# Side-chain recognition between a minibinder and an anti-sigma factor antagonist

The target was an anti-sigma factor antagonist from Streptosporangiaceae.

Target sequence: MDPLHLTTSHRDGTVTVAVSGELDIATTELLRSHLLTLLREACGAPQASMIIEVSRLSFIDAAGLGILISVYNHAQRQHTPLRIAGVPPAMRRLLRITGLDGRLA

Starting minibinder: HNEKELTEEELEEILDEFEKIINKAREYLKKRGYRPYGIPYLDIRLKTGEMELALTFQNKKGEKVVVSLRYENGKLEAEMRPVKN

The two are predicted to dock like this:
């Protein structure tokens, strides 16, 4: 078991959250709560942007994907640019096979 | 014993098979009036390549079919089942 770990950094108006370990139904609320807090802090700031870096994920399931999509949609509604970066090749291909690849970048 | 990581080539081969099966299932169901329904189920362990996915489809009568694939313990399994309503 590889615990979910989040590292948050700020640079030039961009907040980056690096996500490592396992993202599943047991850990998704921790991630969701953290990301929504950061989006709330960025609301109304014209130079604010957000990157969710996922290159160190070891496990993801549908619940984890749902949280990423939900946060992405929330950022779009408040006009905060958000990008999901470092998607592992196998994950990206599974997203393409399932038709979800357009929702995450 | 089965805890070693898959090479990138091995993982690509499994994903090639997943894609072939899914694409055939999509064509079969599309010809019969089915459209994608809901959010896909998936999970993946990125170090071992163990993965599962399930896609649900629905026709105009509301009948549903689930296509599921699983790769675990070196074995790929695929299934297409109607969902009783």
């Amino acid at each position: 078991m590889d615990p979910l770990h989040l590292t948050t950094s700020h640079r030039d108006g961009t907040v980056t959250v690096a996500v490592s370990g396992e993202l599943d139904i047991a850990t998704t609320e921790l991630l969701r709560s953290h990301l929504l807090t950061l989006l709330r802090e960025a609301c109304g700031a014209p130079q604010a942007s957000m990157i969710i870096e996922v290159s160190r994920l070891s496990f993801i399931d549908a619940a984890g994907l749902g949280i990423l999509i939900s946060v992405y949609n929330h950022a779009q509604r408040q006009h905060t640019p958000l990008r999901i970066a470092g998607v592992p090749p196998a994950m990206r291909r599974l997203l393409r096979i399932t038709g979800l690849d357009g929702r995450l970048a | 014993h089965n805890e070693k990581e898959l090479t990138e080539e091995e993982l690509e081969e499994i994903l090639d098979e997943f894609e072939k099966i899914i694409n055939k299932a999509r064509e079969y169901l599309k010809k019969r009036g089915y459209r994608p329904y809901g959010i896909p189920y998936l999970d993946i362990r990125l170090k071992t390549g163990e993965m599962e996915l399930a896609l649900t489809f629905q026709n105009k009568k509301g009948e549903k079919v689930v296509v599921s694939l699983r790769y675990e313990n070196g074995k790929l399994e695929a299934e297409m089942r109607p969902v009783k309503n």

Every structure and outcome described here came from computational prediction, and none was measured in an experiment.

## The first helix and the pairing strand

Round 1 made the substitution D16→E in the binder's first helix, where the aspartate formed a salt bridge with target R93. Predicted affinity fell sharply, and the complex could no longer be modelled reliably. Since the charge was unchanged, the bridge probably depended on the shorter reach of aspartate.

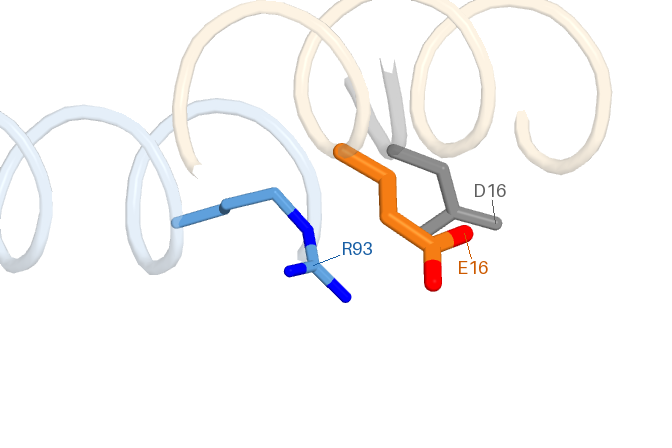
D16→E beside target R93, with the old side chain in gray, the new one in orange and target residues in blue. Dashes in these pictures mark polar contacts in a single prediction; the text follows the consensus of the predictions, so the two can differ.

Round 2 tested I44→F/E52→R. Binder I44, in the first strand, paired its backbone with target I60 and touched A90 and L94, while binder E52 had no lasting contact. Predicted binding was essentially unchanged, and the starting design remained the baseline. F44 kept those partners and added target M91, suggesting that this nonpolar patch had room for a ring.

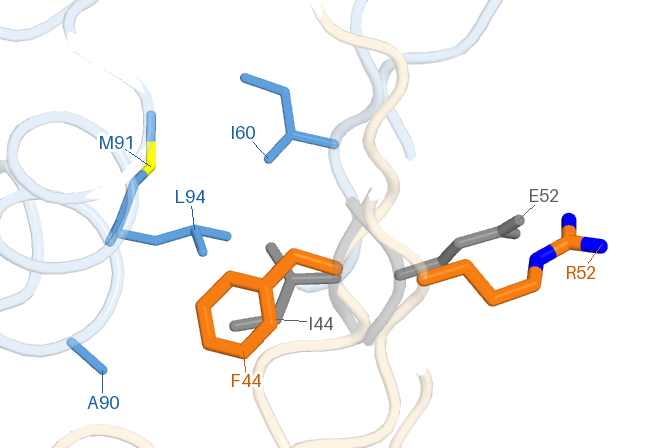
I44→F/E52→R, shown with target I60, A90, M91 and L94.

In round 3, L46→H replaced a loop leucine that lay against target L57, S58 and P88 and made a backbone hydrogen bond with S58. Predicted binding was weaker. No dependable arrangement emerged, but a polar imidazole plausibly suited this largely nonpolar site poorly.

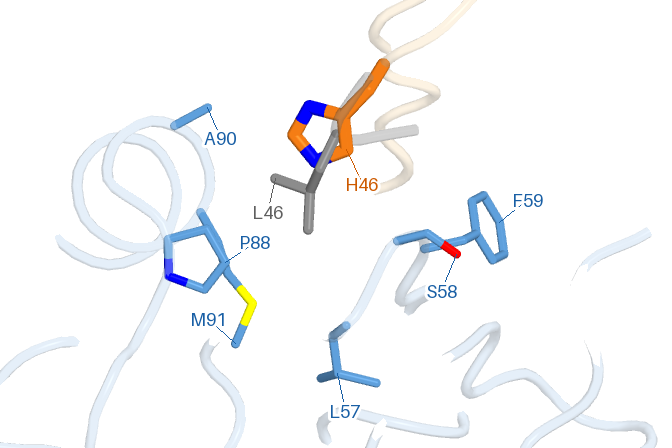
L46→H among target L57, S58, P88 and M91.

Round 4 combined L15→F/R26→M. The leucine had rested on target A90, R93 and L94, and the arginine had hydrogen-bonded to the backbone of target I97. The pair was predicted to destabilize the complex, whose geometry became uncertain. Methionine's side chain cannot donate that bond, although the added bulk at position 15 may also have mattered.

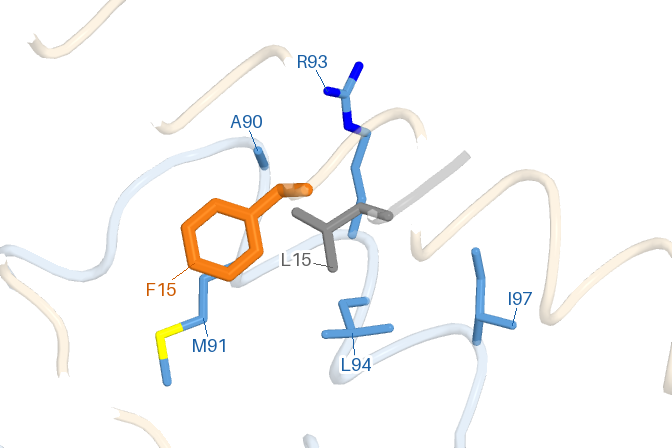
L15→F facing target A90, R93, L94 and I97.

Round 5, I44→F/R45→E, altered both the isoleucine over target A90 and L94 and an arginine that bridged to target E22 and touched F59. Predicted affinity fell, with no trustworthy placement of the binder. Because F44 had been tolerated earlier, the likelier cause was a negative charge facing E22.

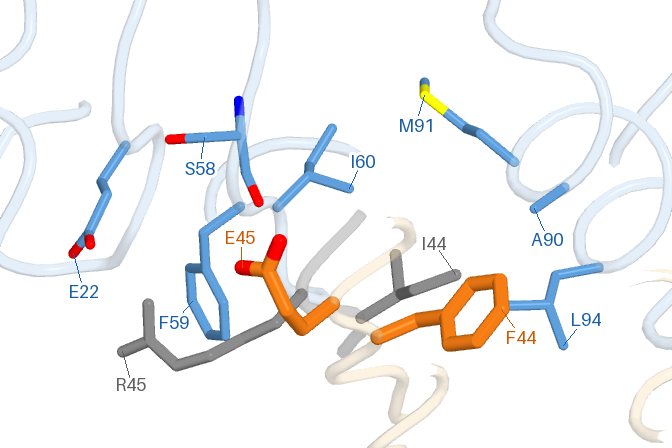
I44→F/R45→E laid onto the baseline pose, with target E22, F59, I60 and L94.

Round 6 introduced E19→D/R26→E. Binder E19 had formed a salt bridge with target R93 and leaned on I97, whose backbone accepted the bond from binder R26. The combination was expected to hurt binding, and its contacts could not be assigned. The shorter acid may have fallen short of R93, or glutamate may have been a poor partner for a backbone carbonyl.

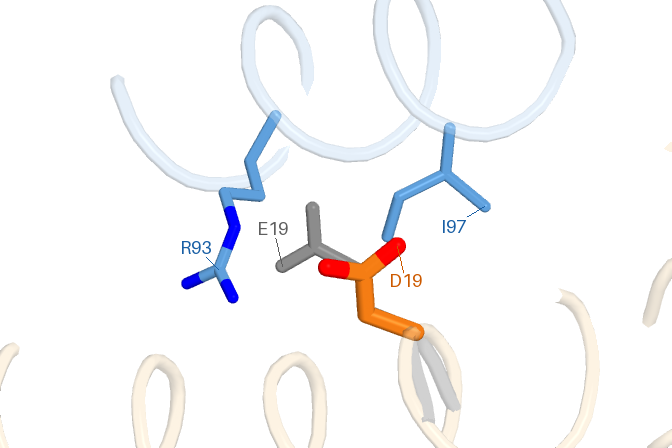
E19→D near target R93 and I97.

In round 7, D16→Y/L46→Y replaced the aspartate paired with target R93 and the leucine beside target L57, S58 and P88. Predicted binding weakened, leaving no clear binding mode. Either losing the salt bridge or burying a hydroxyl at position 46 could have been responsible.

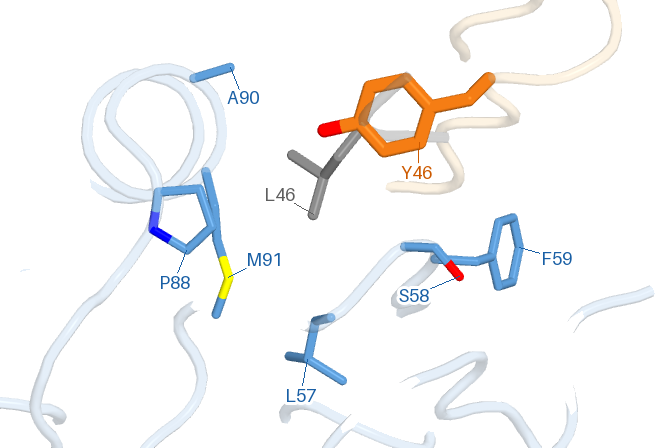
L46→Y laid onto the baseline pose, with target L57, S58, P88 and M91.

Round 8 tried L15→M/L42→P. Binder L15 had covered target A90, R93 and L94, while binder L42 touched target L65 and shared a backbone hydrogen bond with A62. Predicted affinity held about level, and the baseline stood. M15 lost A90, and P42 traded L65 for packing against A62 and L94. The backbone bond survived, presumably because it used the binder's carbonyl, which proline retains.

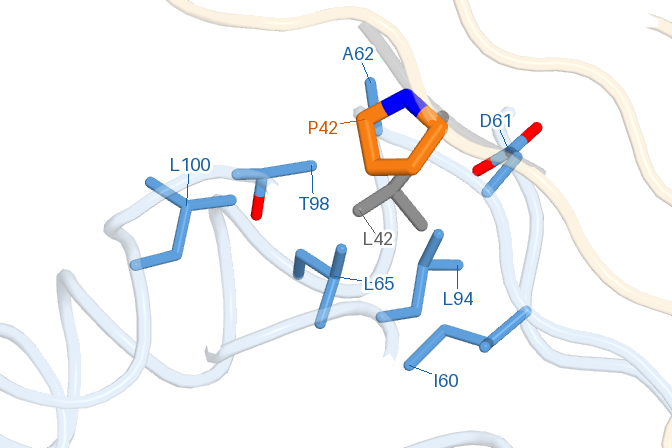
L42→P with target A62, L65 and L94.

Round 9 made R45→K, at the arginine that engaged target E22 and F59. Predicted affinity fell, and the binder's position became uncertain. Positive charge alone seemed insufficient: arginine's flat guanidinium can offer a carboxylate paired hydrogen bonds and lie against an aromatic ring, a combination lysine cannot match.

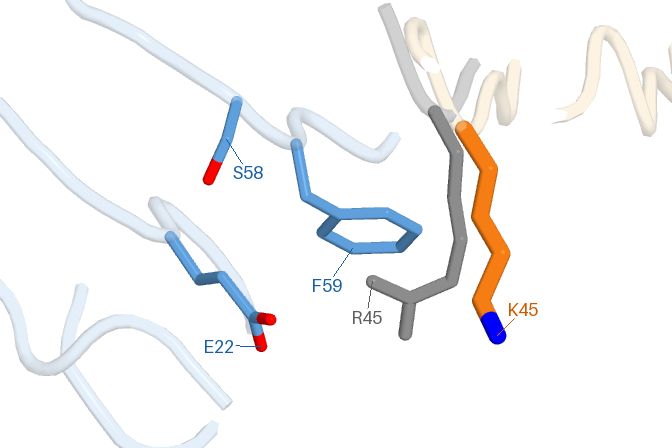
R45→K beside target E22, S58 and F59.

## Around the target's helical face

Round 10 examined L15→F/L55→T. The first leucine had contacted target A90, R93 and L94, and the other, in the binder's second strand, had reached target T98. The pair was predicted to destabilize the complex. F15 kept its partners and added target I97, but T55 made no lasting contact, and binder P40 lost target L100. Thinner packing near T98 was one possible cause, though both variants carrying F15 fared poorly.

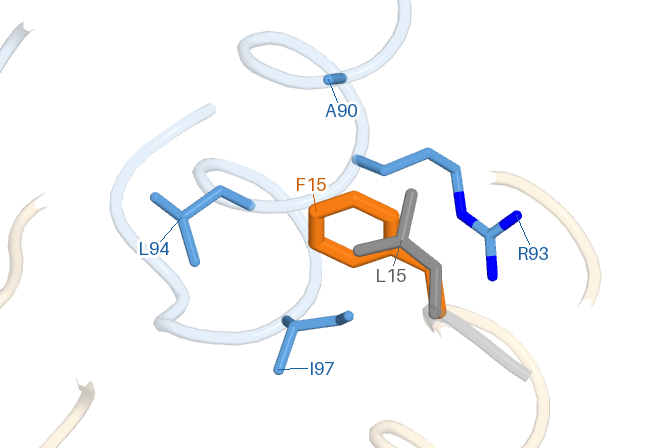
L15→F against target A90, R93, L94 and I97.

In round 11, E12→F/L46→F replaced a helix glutamate bridged to target R93 and the loop leucine against target L57, S58 and P88. Predicted affinity rose, and this variant became the baseline. F12 lay on target P89 and R93, while F46 kept the leucine's contacts and extended to target F59, I60, A90 and M91. A wholly nonpolar ring may have suited that pocket better than histidine or tyrosine, but neither substitution was tested alone.

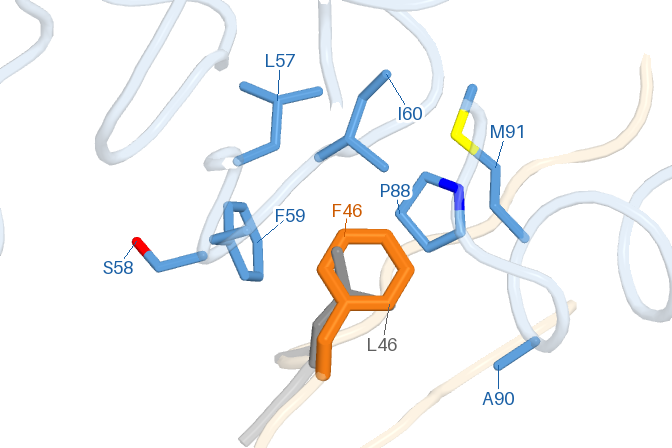
L46→F among target L57, S58, F59, I60, P88, A90 and M91.

Round 12 placed L42→R in the first strand, where leucine touched target L65 and bonded to the backbone of A62. Predicted binding was far weaker, and no credible complex was obtained. A site that had accepted nonpolar proline probably could not bury a long, charged side chain.

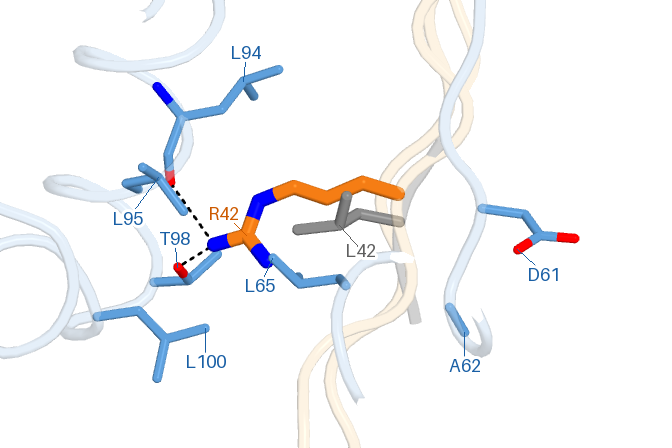
L42→R near target A62, L65, L94 and T98.

Round 13 made L53→V, at a second-strand leucine that touched target T98 in the baseline. Predicted affinity rose markedly, and the substitution was carried forward. V53 contacted both target L94 and T98, while binder I22 lost its contact with target I97. Valine's compact shape and preference for strands may have seated the sheet better, though the contacts alone did not explain so large an effect.

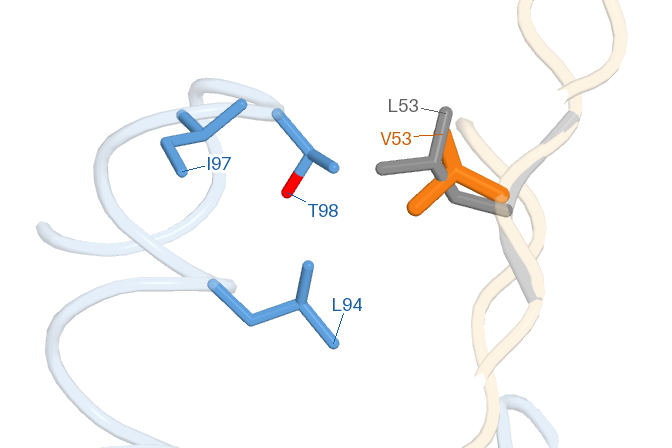
L53→V with target L94, I97 and T98.

## Along the target's strand

Round 14 tested I44→Y, where isoleucine paired with the backbone of target I60 and touched L94. The substitution was predicted to destabilize the complex severely. Y44 kept the backbone bond but shifted from L94 to target M91, and binder F46 lost target A90. Given the earlier tolerance of phenylalanine, a buried hydroxyl was a likely cause, although the baseline now carried F46 and may have left less room for any ring.

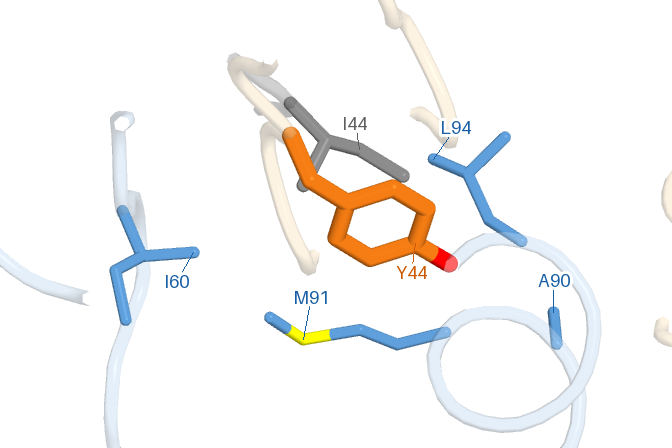
I44→Y among target I60, A90, M91 and L94.

In round 15, D43→S changed a strand aspartate lying against target F59 and D61. Predicted binding was stronger, and serine joined the baseline. S43 kept both neighbours, and binder L42 gained a contact with D61. Removing a negative charge beside that target aspartate probably relieved repulsion.

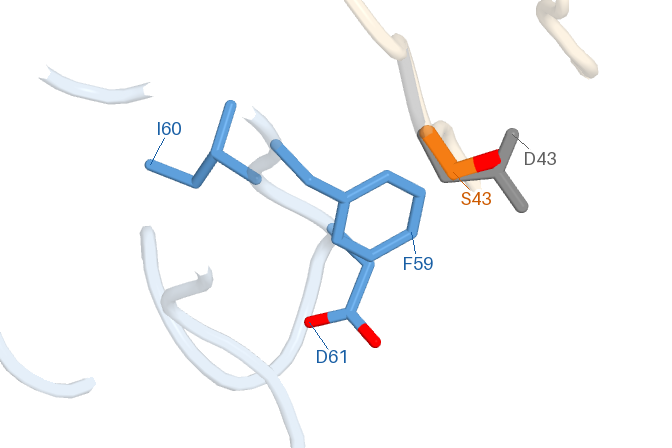
D43→S alongside target F59, I60 and D61.

## The rim and outlying loops

Round 16 combined F12→Q/R35→E. The phenylalanine had covered target P89, A90 and R93, whereas the loop arginine had no persistent partner. Predicted affinity barely moved, and the pair was not kept. Q12 hydrogen-bonded to R93, and binder E8 reached P89. Polar contacts apparently could replace the ring's packing, which hinted that F46 had mattered more in round 11.

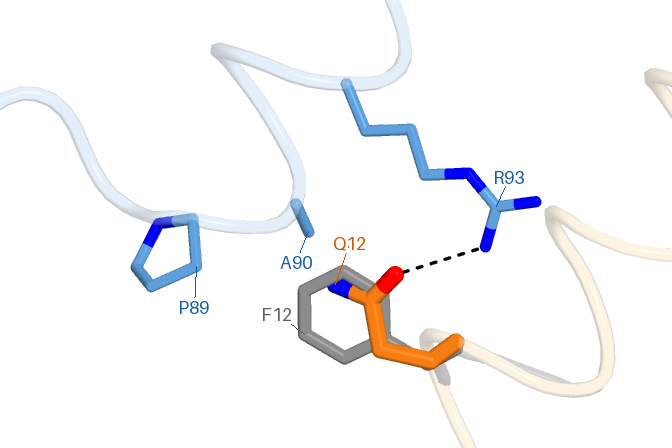
F12→Q beside target P89, A90 and R93.

Round 17 made E3→G in the binder's N-terminal loop, where glutamate had no stable contact with the target. Predicted binding stayed about the same, and the baseline was retained. Glycine formed no lasting contact either, consistent with a position outside the interface.

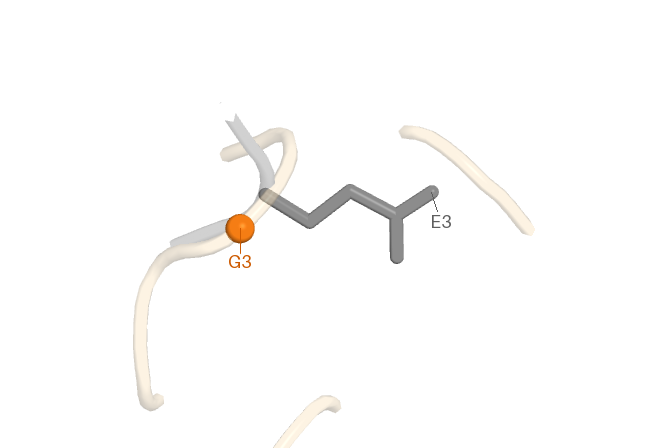
E3→G, with no target residue near enough to be drawn.

## The interface as a whole

The best design of the series was the round 15 variant, which carried E12→F/D43→S/L46→F/L53→V and had far stronger predicted binding than the start.

Its sequence: HNEKELTEEELFEILDEFEKIINKAREYLKKRGYRPYGIPYLSIRFKTGEMEVALTFQNKKGEKVVVSLRYENGKLEAEMRPVKN

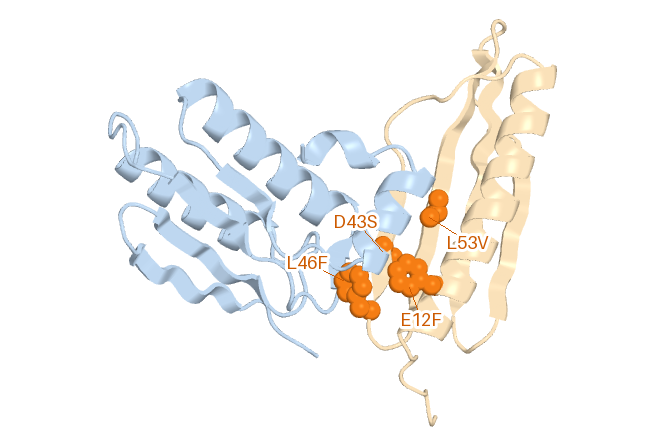
The final complex, with the target in pale blue, the binder in pale orange and side chains that differ from the start as orange spheres.

The predictions favored a binder that paired its backbone with target S58, I60 and A62 through positions 46, 44 and 42. Those positions suited nonpolar side chains: phenylalanine at 46, isoleucine at 44 and leucine at 42. Between them, the preferred residues matched the target's acids, with neutral serine at 43 beside D61 and arginine at 45 opposite E22.

Against the target's helical face, the predictions favored binder D16 and E19 around target R93, leucine at 15 over A90 and L94, arginine at 26 for the I97 backbone, and compact valine at 53 near T98. Binder position 12 was more permissive.

The clearest things to avoid were arginine at 42, tyrosine at 44, histidine at 46 and an acid at 43. Even substitutions that preserved charge, D16→E and R45→K, were expected to hurt binding, so these salt bridges appeared to need a particular length and shape as well as the matching charge.